Student: The target is an SGNH hydrolase-type esterase domain-containing protein from bacteria.
Target sequence: MTKKRILCYGDSNTWGCVPGTRFERFSEQIRFPKRLQELLGDDFEVIEEGLFSRTLASDYQRPNKEGRNGSTYLIPCLYSHDPLDMVVLMLGTPDLKHEFNNSPEDIGKQLEDYYAKIIPNTKSMVRDSCPELLIICPPIIDDTVTSKRYLGGTEKSKQLAEIYLKVAEANNCLFIDASKLEIGSDGVHMTEKSHAKLAEIITDKIKSNEK
Starting binder sequence: MTEEEFRRLVERVLERINKENGGKVNPKEMMPVLKESLTPEDAKAIKEGGFTDEDIDEVVNDFYDP

A model of the two together, with the target as the first chain:
């Protein structure tokens, strides 16, 4: 019996960080990749690859941020989990940090160049196929309550949904707009309610895309 | 007081505050809460070490960006 294999690739929101904490993690009953597994059932295997501070392609210049550039790990990750039927990608929030000086358009270009043009063209080592890509625009952040690292990030994050949709359309990727999902008290991390809702939206998208 | 000792001191205070508030603390409001939570001994050590409120704020920002 061959399961469909879904990789959730993302940042701390994919990891399941509880808002306002450093390293508390929502339980397997709450965080969206595990809820997705439950909703899809035994014909699917959902693989978690969330990492705190994971950027699309922005490089930190600070110590203790090794390995956080998502573009440098992507290919090894795809092959280590091969075969994959789909990658569910939610990245871009850490790229909003003031230190990176990214415009929303810079973020869109990173999404396209390192993910949308790469993942659907990365052939499995063991099958004659490539993974599908589902791009998720992350929730809008609230830089009035975040740390100063995200200064200016709210206005940038409001612009991402339109940009991410255009990238998805140009590259024949699936798309979910999660920009309006509720964030918690730290201005960055999704609430329990948002994790549940996102899992439902992803499930519906995957099932409607099945042929 | 070394920079490393300073950072560890501030991080310990932040962890205590976080735990006492059930892990639910508004990062923007942390600086005033942290300063009120310093013992007189710790506040004196920080000042004598030449560390400023701006130095404390940097540790706070890093704490919420793991």
């Amino acid at each position: 019996m061959t399961k469909k294999r879904i990789l959730c690739y993302g940042d701390s929101n994919t990891w399941g960080c509880v808002p306002g904490t450093r390293f508390e993690r929502f339980s397997e009953q709450i965080r969206f990749p595990k809820r997705l597994q439950e909703l899809l059932g035994d014909d699917f295997e959902v693989i978690e690859e969330g990492l705190f501070s994971r950027t699309l392609a922005s490089d930190y210049q600070r110590p203790n941020k090794e390995g956080r550039n998502g573009s440098t790990y992507l290919i090894p990750c795809l092959y280590s989990h091969d075969p994959l039927d789909m990658v569910v990608l939610m990245l871009g929030t850490p790229d909003l940090k003031h230190e990176f000086n990214n415009s929303p358009e810079d973020i869109g270009k990173q999404l396209e160049d390192y993910y949308a043009k790469i993942i659907p063209n990365t052939k499995s080592m063991v099958r004659d196929s490539c993974p599908e890509l589902l791009i998720i625009c992350p929730p809008i952040i609230d830089d009035t309550v975040t740390s100063k690292r995200y200064l200016g990030g709210t206005e940038k994050s409001k612009q991402l949904a339109e940009i991410y949709l255009k990238v998805a359309e140009a590259n024949n990727c699936l798309f979910i707009d999660a920009s309006k999902l509720e964030i918690g008290s730290d201005g960055v991390h999704m609430t329990e309610k948002s994790h549940a809702k996102l899992a439902e939206i992803i499930t519906d998208k995957i099932k409607s895309n099945e042929k | 007081m070394t920079e490393e000792e300073f950072r560890r001191l501030v991080e310990r205070v932040l962890e205590r505050i976080n735990k006492e508030n059930g892990g639910k603390v508004n990062p923007k409001e942390m600086m005033p809460v942290l300063k009120e939570s310093l013992t007189p001994e710790d506040a004196k050590a920080i000042k004598e070490g030449g560390f400023t409120d701006e130095d404390i704020d940097e540790v706070v920002n890093d704490f919420y960006d793991p």
Everything said here about structure or binding is computed, and none of it has been measured. Take Glu58Lys + Tyr64Asp first. Both residues sit in the binder's helix 4, where Glu58 forms a salt bridge with target Arg149 and Tyr64 has no lasting contact. Is this variant worth pursuing for binding?

Tutor: No, it is predicted to bind worse, so the starting design remains the best design so far. The modelled complex is too uncertain to read new contacts from. A likely reason is charge: Lys58 would put a positive group where Arg149 had a negative partner. The share of Tyr64Asp can't be separated.

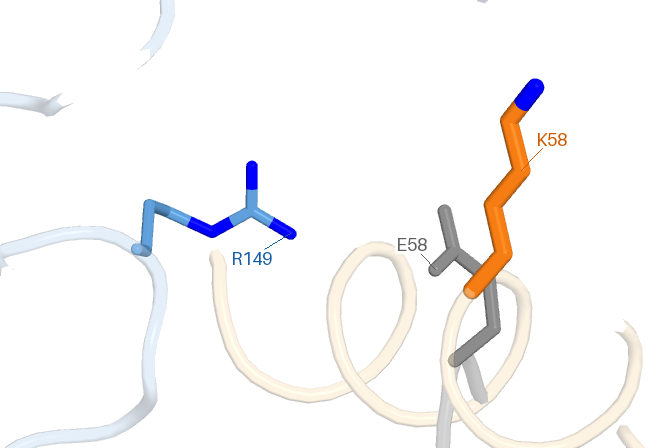
Close-up of Glu58Lys with target Arg149; the old side chain is gray, the new one orange and the target blue. Each close-up shows one of several predicted models, with close polar atoms joined by dashes; only those that persist from model to model count as bonds in the text.

Student: Next is Lys28Arg + Glu58Asp. Lys28, in helix 2, hydrogen-bonds through its side chain to the backbone of target Thr144 and lies against target Val145. Glu58 still pairs with target Arg149. Is the interaction with the target likely to be reinforced?

Tutor: Yes, likely reinforced according to the prediction, and both edits are carried forward. Arg28's side chain now hydrogen-bonds to the backbone of target Asp143 and Thr146 and rests on Lys148. Asp58 keeps the salt bridge with Arg149, and the binder's Pro27 gains contact with target Ser147. Arginine's larger side chain, with more hydrogen-bonding groups, may explain the gain, though the two edits came together.

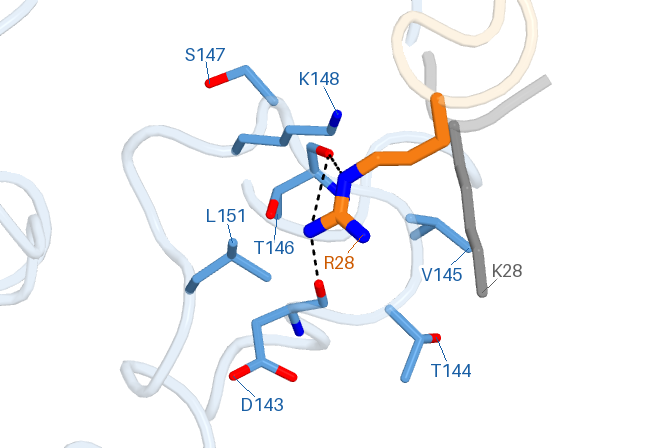
Close-up of Lys28Arg with target Asp143, Thr144, Val145, Thr146, Ser147, Lys148 and Leu151.

Student: Now Arg28Val + Phe63Val. Arg28 has the contacts you just described. Phe63, near the end of helix 4, packs against target Arg22 and hydrogen-bonds to it through its own backbone. How would you classify the effect on interface affinity: enhancing, neutral or detrimental?

Tutor: Detrimental, by prediction, and the best design so far is unchanged. No trustworthy contacts can be read for either valine. Valine's side chain is small and nonpolar, so at position 28 it can't replace arginine's hydrogen bonds, and at 63 it offers less surface than phenylalanine. Which loss matters more is unclear.

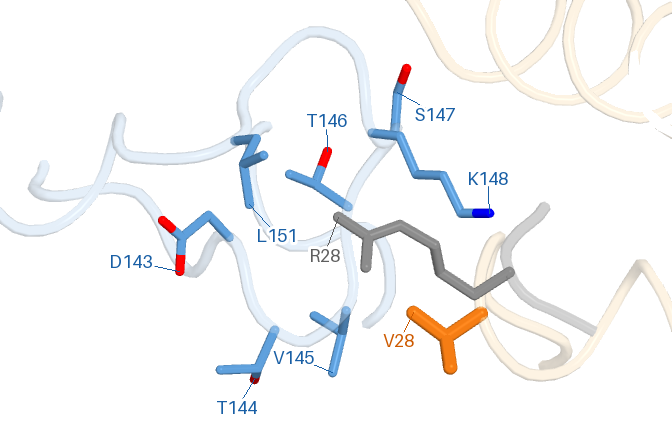
Close-up of Arg28Val with target Asp143, Thr144, Val145, Thr146, Ser147, Lys148 and Leu151.

Student: Consider Arg28Lys + Asp65Gln. Asp65 is in the loop after helix 4. It forms salt bridges with target Arg62 and Lys97, packs on Lys97 and Arg149, and hydrogen-bonds to Lys65 through its backbone, although target Glu99, of like charge, is close. In short, what is the expected effect on binding?

Tutor: It is expected to diminish binding by a large margin, so neither edit is kept. The predicted pose is again too unsure to show what the new residues touch. Glutamine is polar but uncharged, so it can't form aspartate's salt bridges, which is a plausible cause. This variant alone doesn't show how much Arg28Lys contributes.

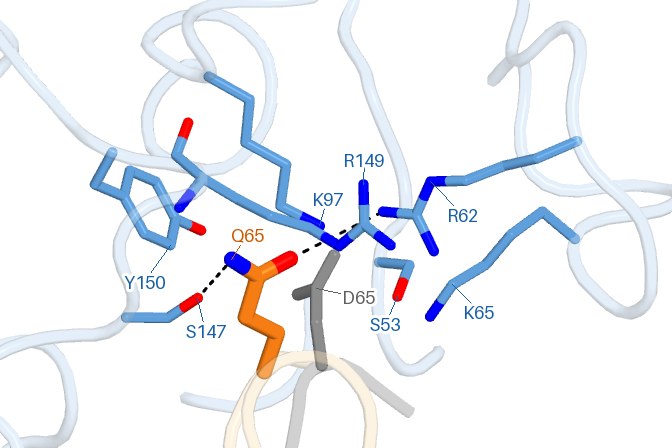
Close-up of Asp65Gln with target Ser53, Arg62, Lys65, Lys97, Ser147, Arg149 and Tyr150.

Student: Then Asp58Glu + Asn61Gln, both in helix 4. Asp58 holds the salt bridge with target Arg149. Asn61 packs on target Ser147 and Lys148, and its side chain hydrogen-bonds to the backbone of Lys148. Does predicted binding go down?

Tutor: No, it is predicted to stay about level, and the best design so far keeps Asp58 and Asn61. Glu58 makes the same salt bridge. Gln61 still packs on Lys148 and bonds to its backbone, and it adds hydrogen bonds to Ser147 from both its side chain and its backbone. Pro27 also touches target Thr146. The likely reason for so little change is that each edit preserves the chemistry: acid for acid, amide for amide.

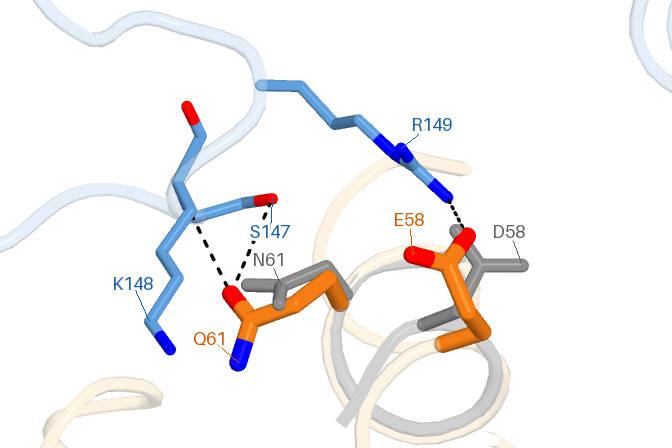
Close-up of Asn61Gln and Asp58Glu with target Ser147, Lys148 and Arg149.

Student: What about Asp57Asn + Phe63Val? Asp57, in helix 4, forms a salt bridge with target Lys148, and Phe63 has its packing and backbone hydrogen bond at target Arg22. In which direction is binding predicted to move?

Tutor: Sharply downward, so both edits are dropped. No reliable contacts emerge for Asn57 or Val63. Asparagine lacks the negative charge that paired with Lys148, and valine is again a smaller, non-aromatic stand-in for phenylalanine. Either loss could contribute, and the pair can't be untangled.

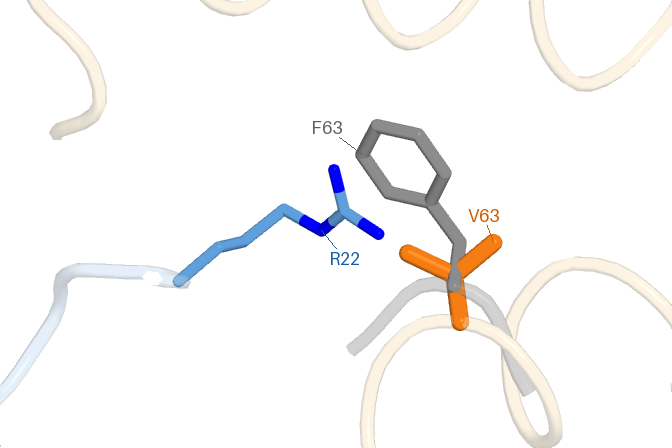
Close-up of Phe63Val, laid onto the earlier design's pose, with target Arg22.

Student: Next, Val25Asn + Asp65Asn, both in loops. Val25 only grazes target Gly20, while Asp65 has its salt bridges with target Arg62 and Lys97. Is this one worth pursuing for binding?

Tutor: No, it is predicted to bind far worse, and the best design so far stands. The model doesn't settle on a dependable arrangement. Asn65 is close to aspartate in size but has no charge, so the missing negative charge is the likelier explanation. Val25 had little contact to lose, but its edit isn't tested separately.

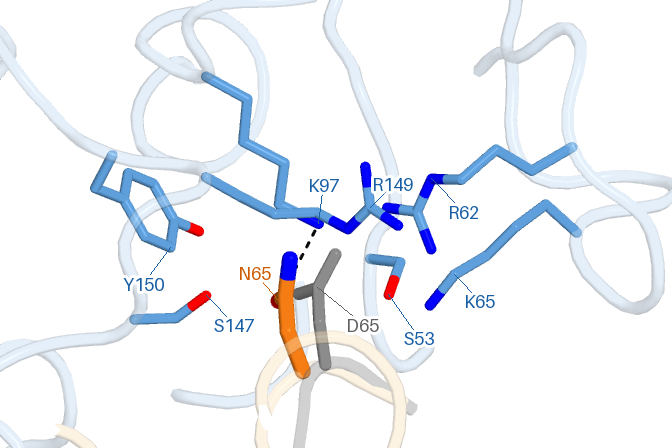
Close-up of Asp65Asn with target Ser53, Arg62, Lys65, Lys97, Ser147, Arg149 and Tyr150.

Student: Try Arg7Thr + Arg28Glu. Arg7, in helix 1, makes only slight contact with target Pro63. Arg28 bonds to the backbone of target Asp143 and Thr146 and packs on Lys148. Is the interaction likely to be reinforced?

Tutor: No, the prediction is that it is undermined, and both arginines stay. Glu28 makes only faint contact with target Thr144 and Val145, and Thr7 touches nothing steadily. Position 28 has gone from positive to negative close to target Asp143, which probably hurts.

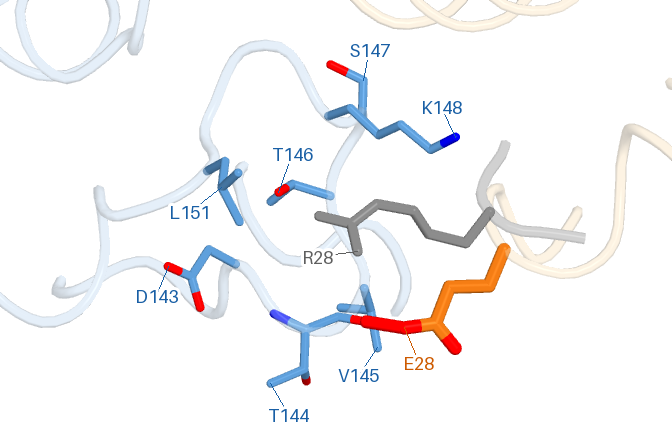
Close-up of Arg28Glu with target Asp143, Thr144, Val145, Thr146, Ser147, Lys148 and Leu151.

Student: Now Asn26Thr + Asp58Glu. Asn26 is in the loop before helix 2 and just brushes target Val145. Asp58 pairs with target Arg149. Enhancing, neutral or detrimental?

Tutor: Enhancing, by prediction, and both edits join the best design so far. Thr26 now packs properly on Val145, and Glu58 keeps the salt bridge. Elsewhere, binder Glu11 pairs with target Arg22, Asn18 bonds to the backbone of Gly20, and Gly23 bonds to Ser185 through its own backbone. In exchange, Arg28 loses its packing on Lys148, and Asn61 loses its packing on Ser147 and Lys148. Threonine's methyl group suits nonpolar Val145, a plausible part of the gain.

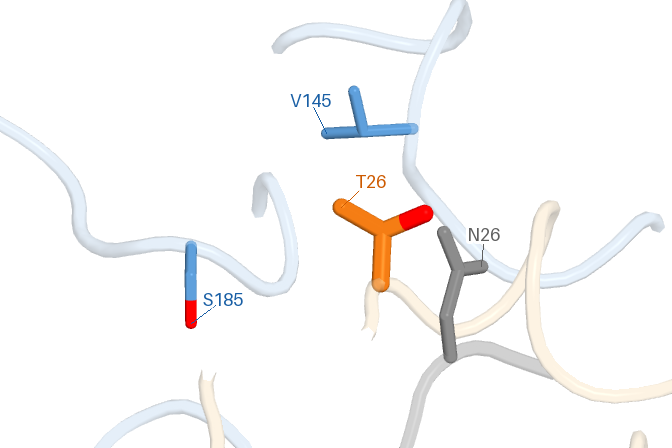
Close-up of Asn26Thr with target Val145 and Ser185.

Student: Then Asn61Asp + Phe63Tyr. Asn61 now hydrogen-bonds through its side chain to the backbone of target Lys148 and packs on Arg149, while Phe63 packs on Arg22. What effect on binding should I expect?

Tutor: The variant is expected to enhance binding, so Asp61 and Tyr63 are carried forward. Asp61 still packs on Arg149, though its hydrogen bond is no longer seen, and Tyr63 still packs on Arg22. Asn18 loses its bond to Gly20. The listed contacts don't account for the gain. A negative charge near Arg149 and Lys148 may help, and tyrosine keeps the aromatic ring.

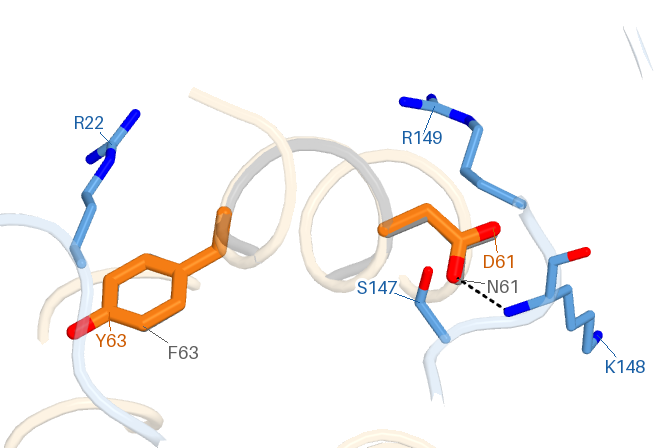
Close-up of Asn61Asp and Phe63Tyr with target Arg22, Ser147, Lys148 and Arg149.

Student: Here is a triple: Glu11Phe + Leu14Val + Gly22Pro. Glu11, in helix 1, forms a salt bridge with target Arg22. Leu14, in the same helix, and Gly22, in a loop, have no steady target contact. Is predicted binding going down?

Tutor: No, it is predicted to go up instead, and all three edits are kept. Phe11 trades the salt bridge for packing on Arg22. The backbones of binder Asp62 and Tyr63 now hydrogen-bond to Arg22 as well, although Arg7 comes close to it with the same charge. Phenylalanine's broad ring can cover arginine's long side chain, which may help. Val14 and Pro22 still touch nothing steadily, so their share is unknown.

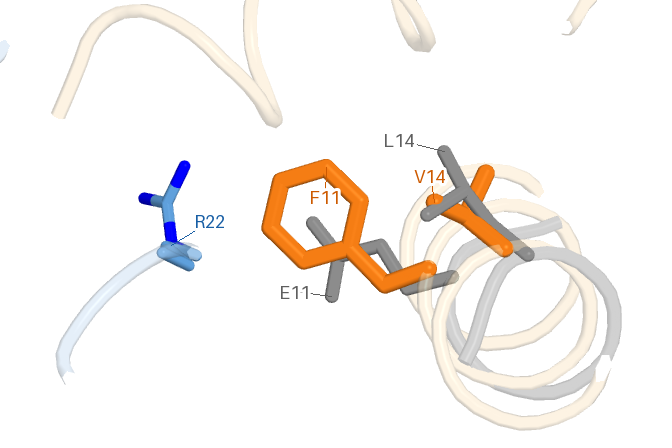
Close-up of Glu11Phe and Leu14Val with target Arg22.

Student: Take Pro27Leu + Asp65Gly. Pro27, at the start of helix 2, packs on target Thr146, Ser147 and Asp186. Asp65 now has salt bridges with target Arg62, Lys65, Lys97 and Arg149, plus a hydrogen bond to Ser53. Which way does binding move?

Tutor: Far downward, by prediction, so Pro27 and Asp65 remain. The modelled complex can't be trusted for new contacts. Glycine has no side chain to carry a charge, so it can't form any of those salt bridges. The contacts don't show whether Pro27Leu does harm too.

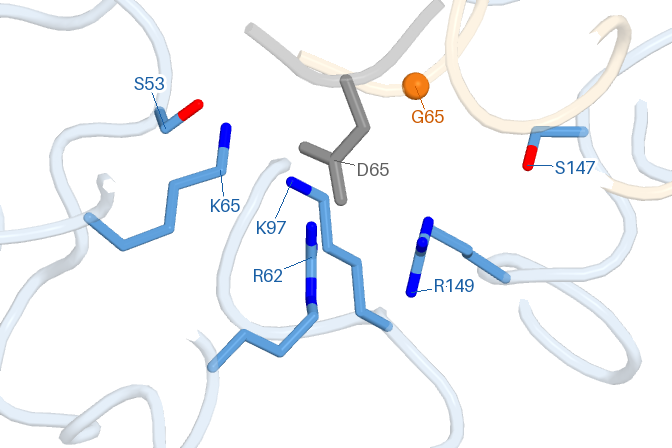
Close-up of Asp65Gly with target Ser53, Arg62, Lys65, Lys97, Ser147 and Arg149.

Student: Next, Thr26Pro + Asp57Glu. Thr26 packs on target Val145, and Asp57 holds its salt bridge with target Lys148. Worth pursuing for binding?

Tutor: Not for binding; it is predicted to be about unchanged, and the best design so far stays as it is. Pro26 still packs on Val145 and Glu57 still pairs with Lys148, which probably explains the level result. Arg28 gains packing and a backbone-to-backbone hydrogen bond at target Thr146, and Asp65 packs on Arg149, without a clear benefit.

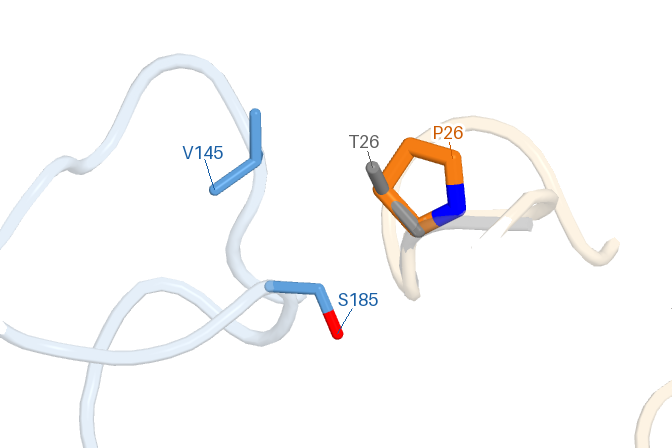
Close-up of Thr26Pro with target Val145 and Ser185.

Student: Now Phe11Met + Arg28Lys. Phe11 packs on target Arg22. Arg28's side chain bonds to Thr146 and to the backbone of Asp143, Thr146 and Ser147. It also packs on Val145 and Leu151, and its backbone bonds to that of Val145. Is the interaction likely to be reinforced?

Tutor: No, it is likely left about as is, so the edits aren't adopted. Met11 still packs on Arg22. Lys28 keeps only the backbone bond and the packing at Val145. Tyr64 gains contact with target Gly20, Asp65 packs on Arg149, and Arg7 is no longer crowded by Arg22. The contacts don't fully explain why losing so many hydrogen bonds costs so little, but lysine does keep the positive charge. It also makes Asp65Gln the likelier culprit in the earlier variant that paired it with Arg28Lys.

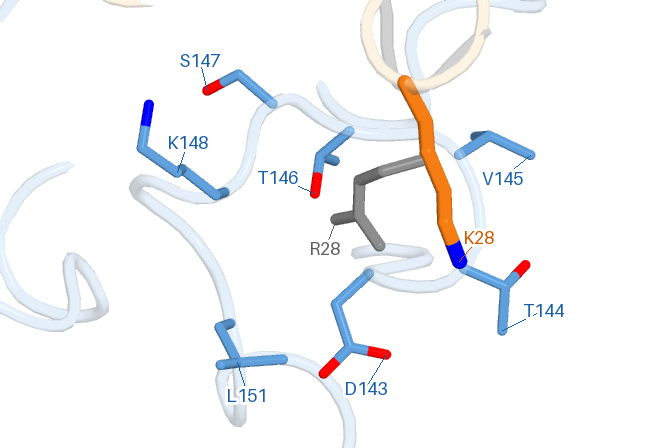
Close-up of Arg28Lys with target Asp143, Thr144, Val145, Thr146, Ser147, Lys148 and Leu151.

Student: And Thr26Ser + Asp61Gln? Thr26 packs on target Val145. Asp61's side chain bonds to the backbone of target Lys148 and packs on Arg149. How do you classify the effect?

Tutor: Neutral, or close to it, by prediction, and the best design so far is retained. Ser26 still packs on Val145. Gln61 packs on Ser147 and Arg149, and its side chain bonds to the backbone of Arg149 instead of Lys148. Arg28 also packs on Thr146, and Asp65 on Arg149. Both new residues are polar and find comparable contacts, which may be why little changes.

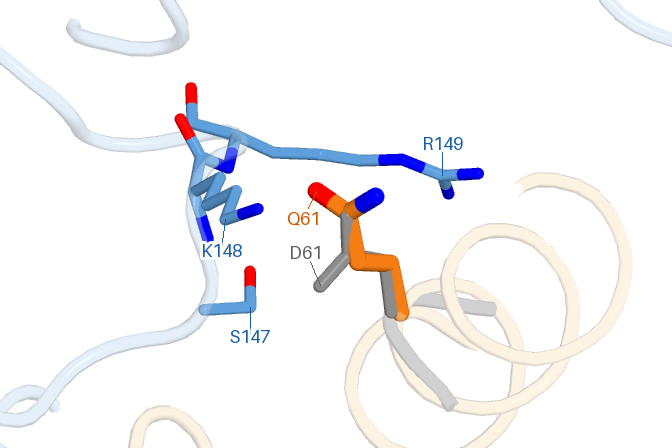
Close-up of Asp61Gln with target Ser147, Lys148 and Arg149.

Student: Which design ends up as the overall best?

Tutor: The one that took on Glu11Phe + Leu14Val + Gly22Pro, on top of Lys28Arg, Asn26Thr, Asn61Asp and Phe63Tyr. Position 58 is back to its original glutamate. Its predicted binding is far better than the starting design's.
Final binder sequence: MTEEEFRRLVFRVVERINKENPGKVTPREMMPVLKESLTPEDAKAIKEGGFTDEDIDEVVDDYYDP

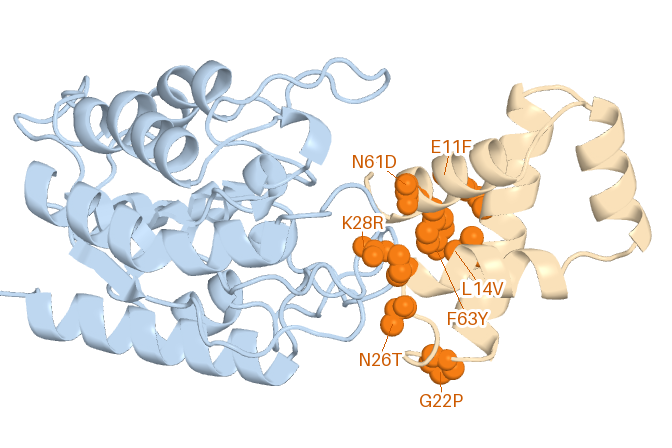
The whole final complex, with the target pale blue, the binder pale orange and the side chains that differ from the start shown as orange spheres.

Student: So what does this target want from a binder?

Tutor: Above all, the predictions favor negative charge facing its positive patch. Asp65 meets target Arg62, Lys65, Lys97 and Arg149, and every variant that replaced it, with Gln, Asn or Gly, is predicted to be far worse. Each carried a second edit, but the pattern is consistent. Positions 57 and 58 also favor an acid, for Lys148 and Arg149, and Asp or Glu serves at either. Avoid Asn at 57 and Lys at 58, with the caution that each was tried alongside another edit.

Student: And the other positions?

Tutor: Position 61 accepts Asn, Gln or Asp, so a polar side chain suits it. Position 63 favors an aromatic ring against Arg22; both variants with Val there lose. Position 11 can also cover Arg22 with a large nonpolar side chain, Phe or Met. Position 28 favors a positive residue beside the 143–147 stretch: Arg makes more contacts, Lys seems tolerated, and Val and Glu appear only in losing variants. At 26, a small residue that packs on Val145 is enough, whether Thr, Ser or Pro. Keeping Pro27 is the cautious choice, since its one replacement came with the loss of Asp65. Asp62 and Pro66 also make many modelled contacts, but no edit tests them.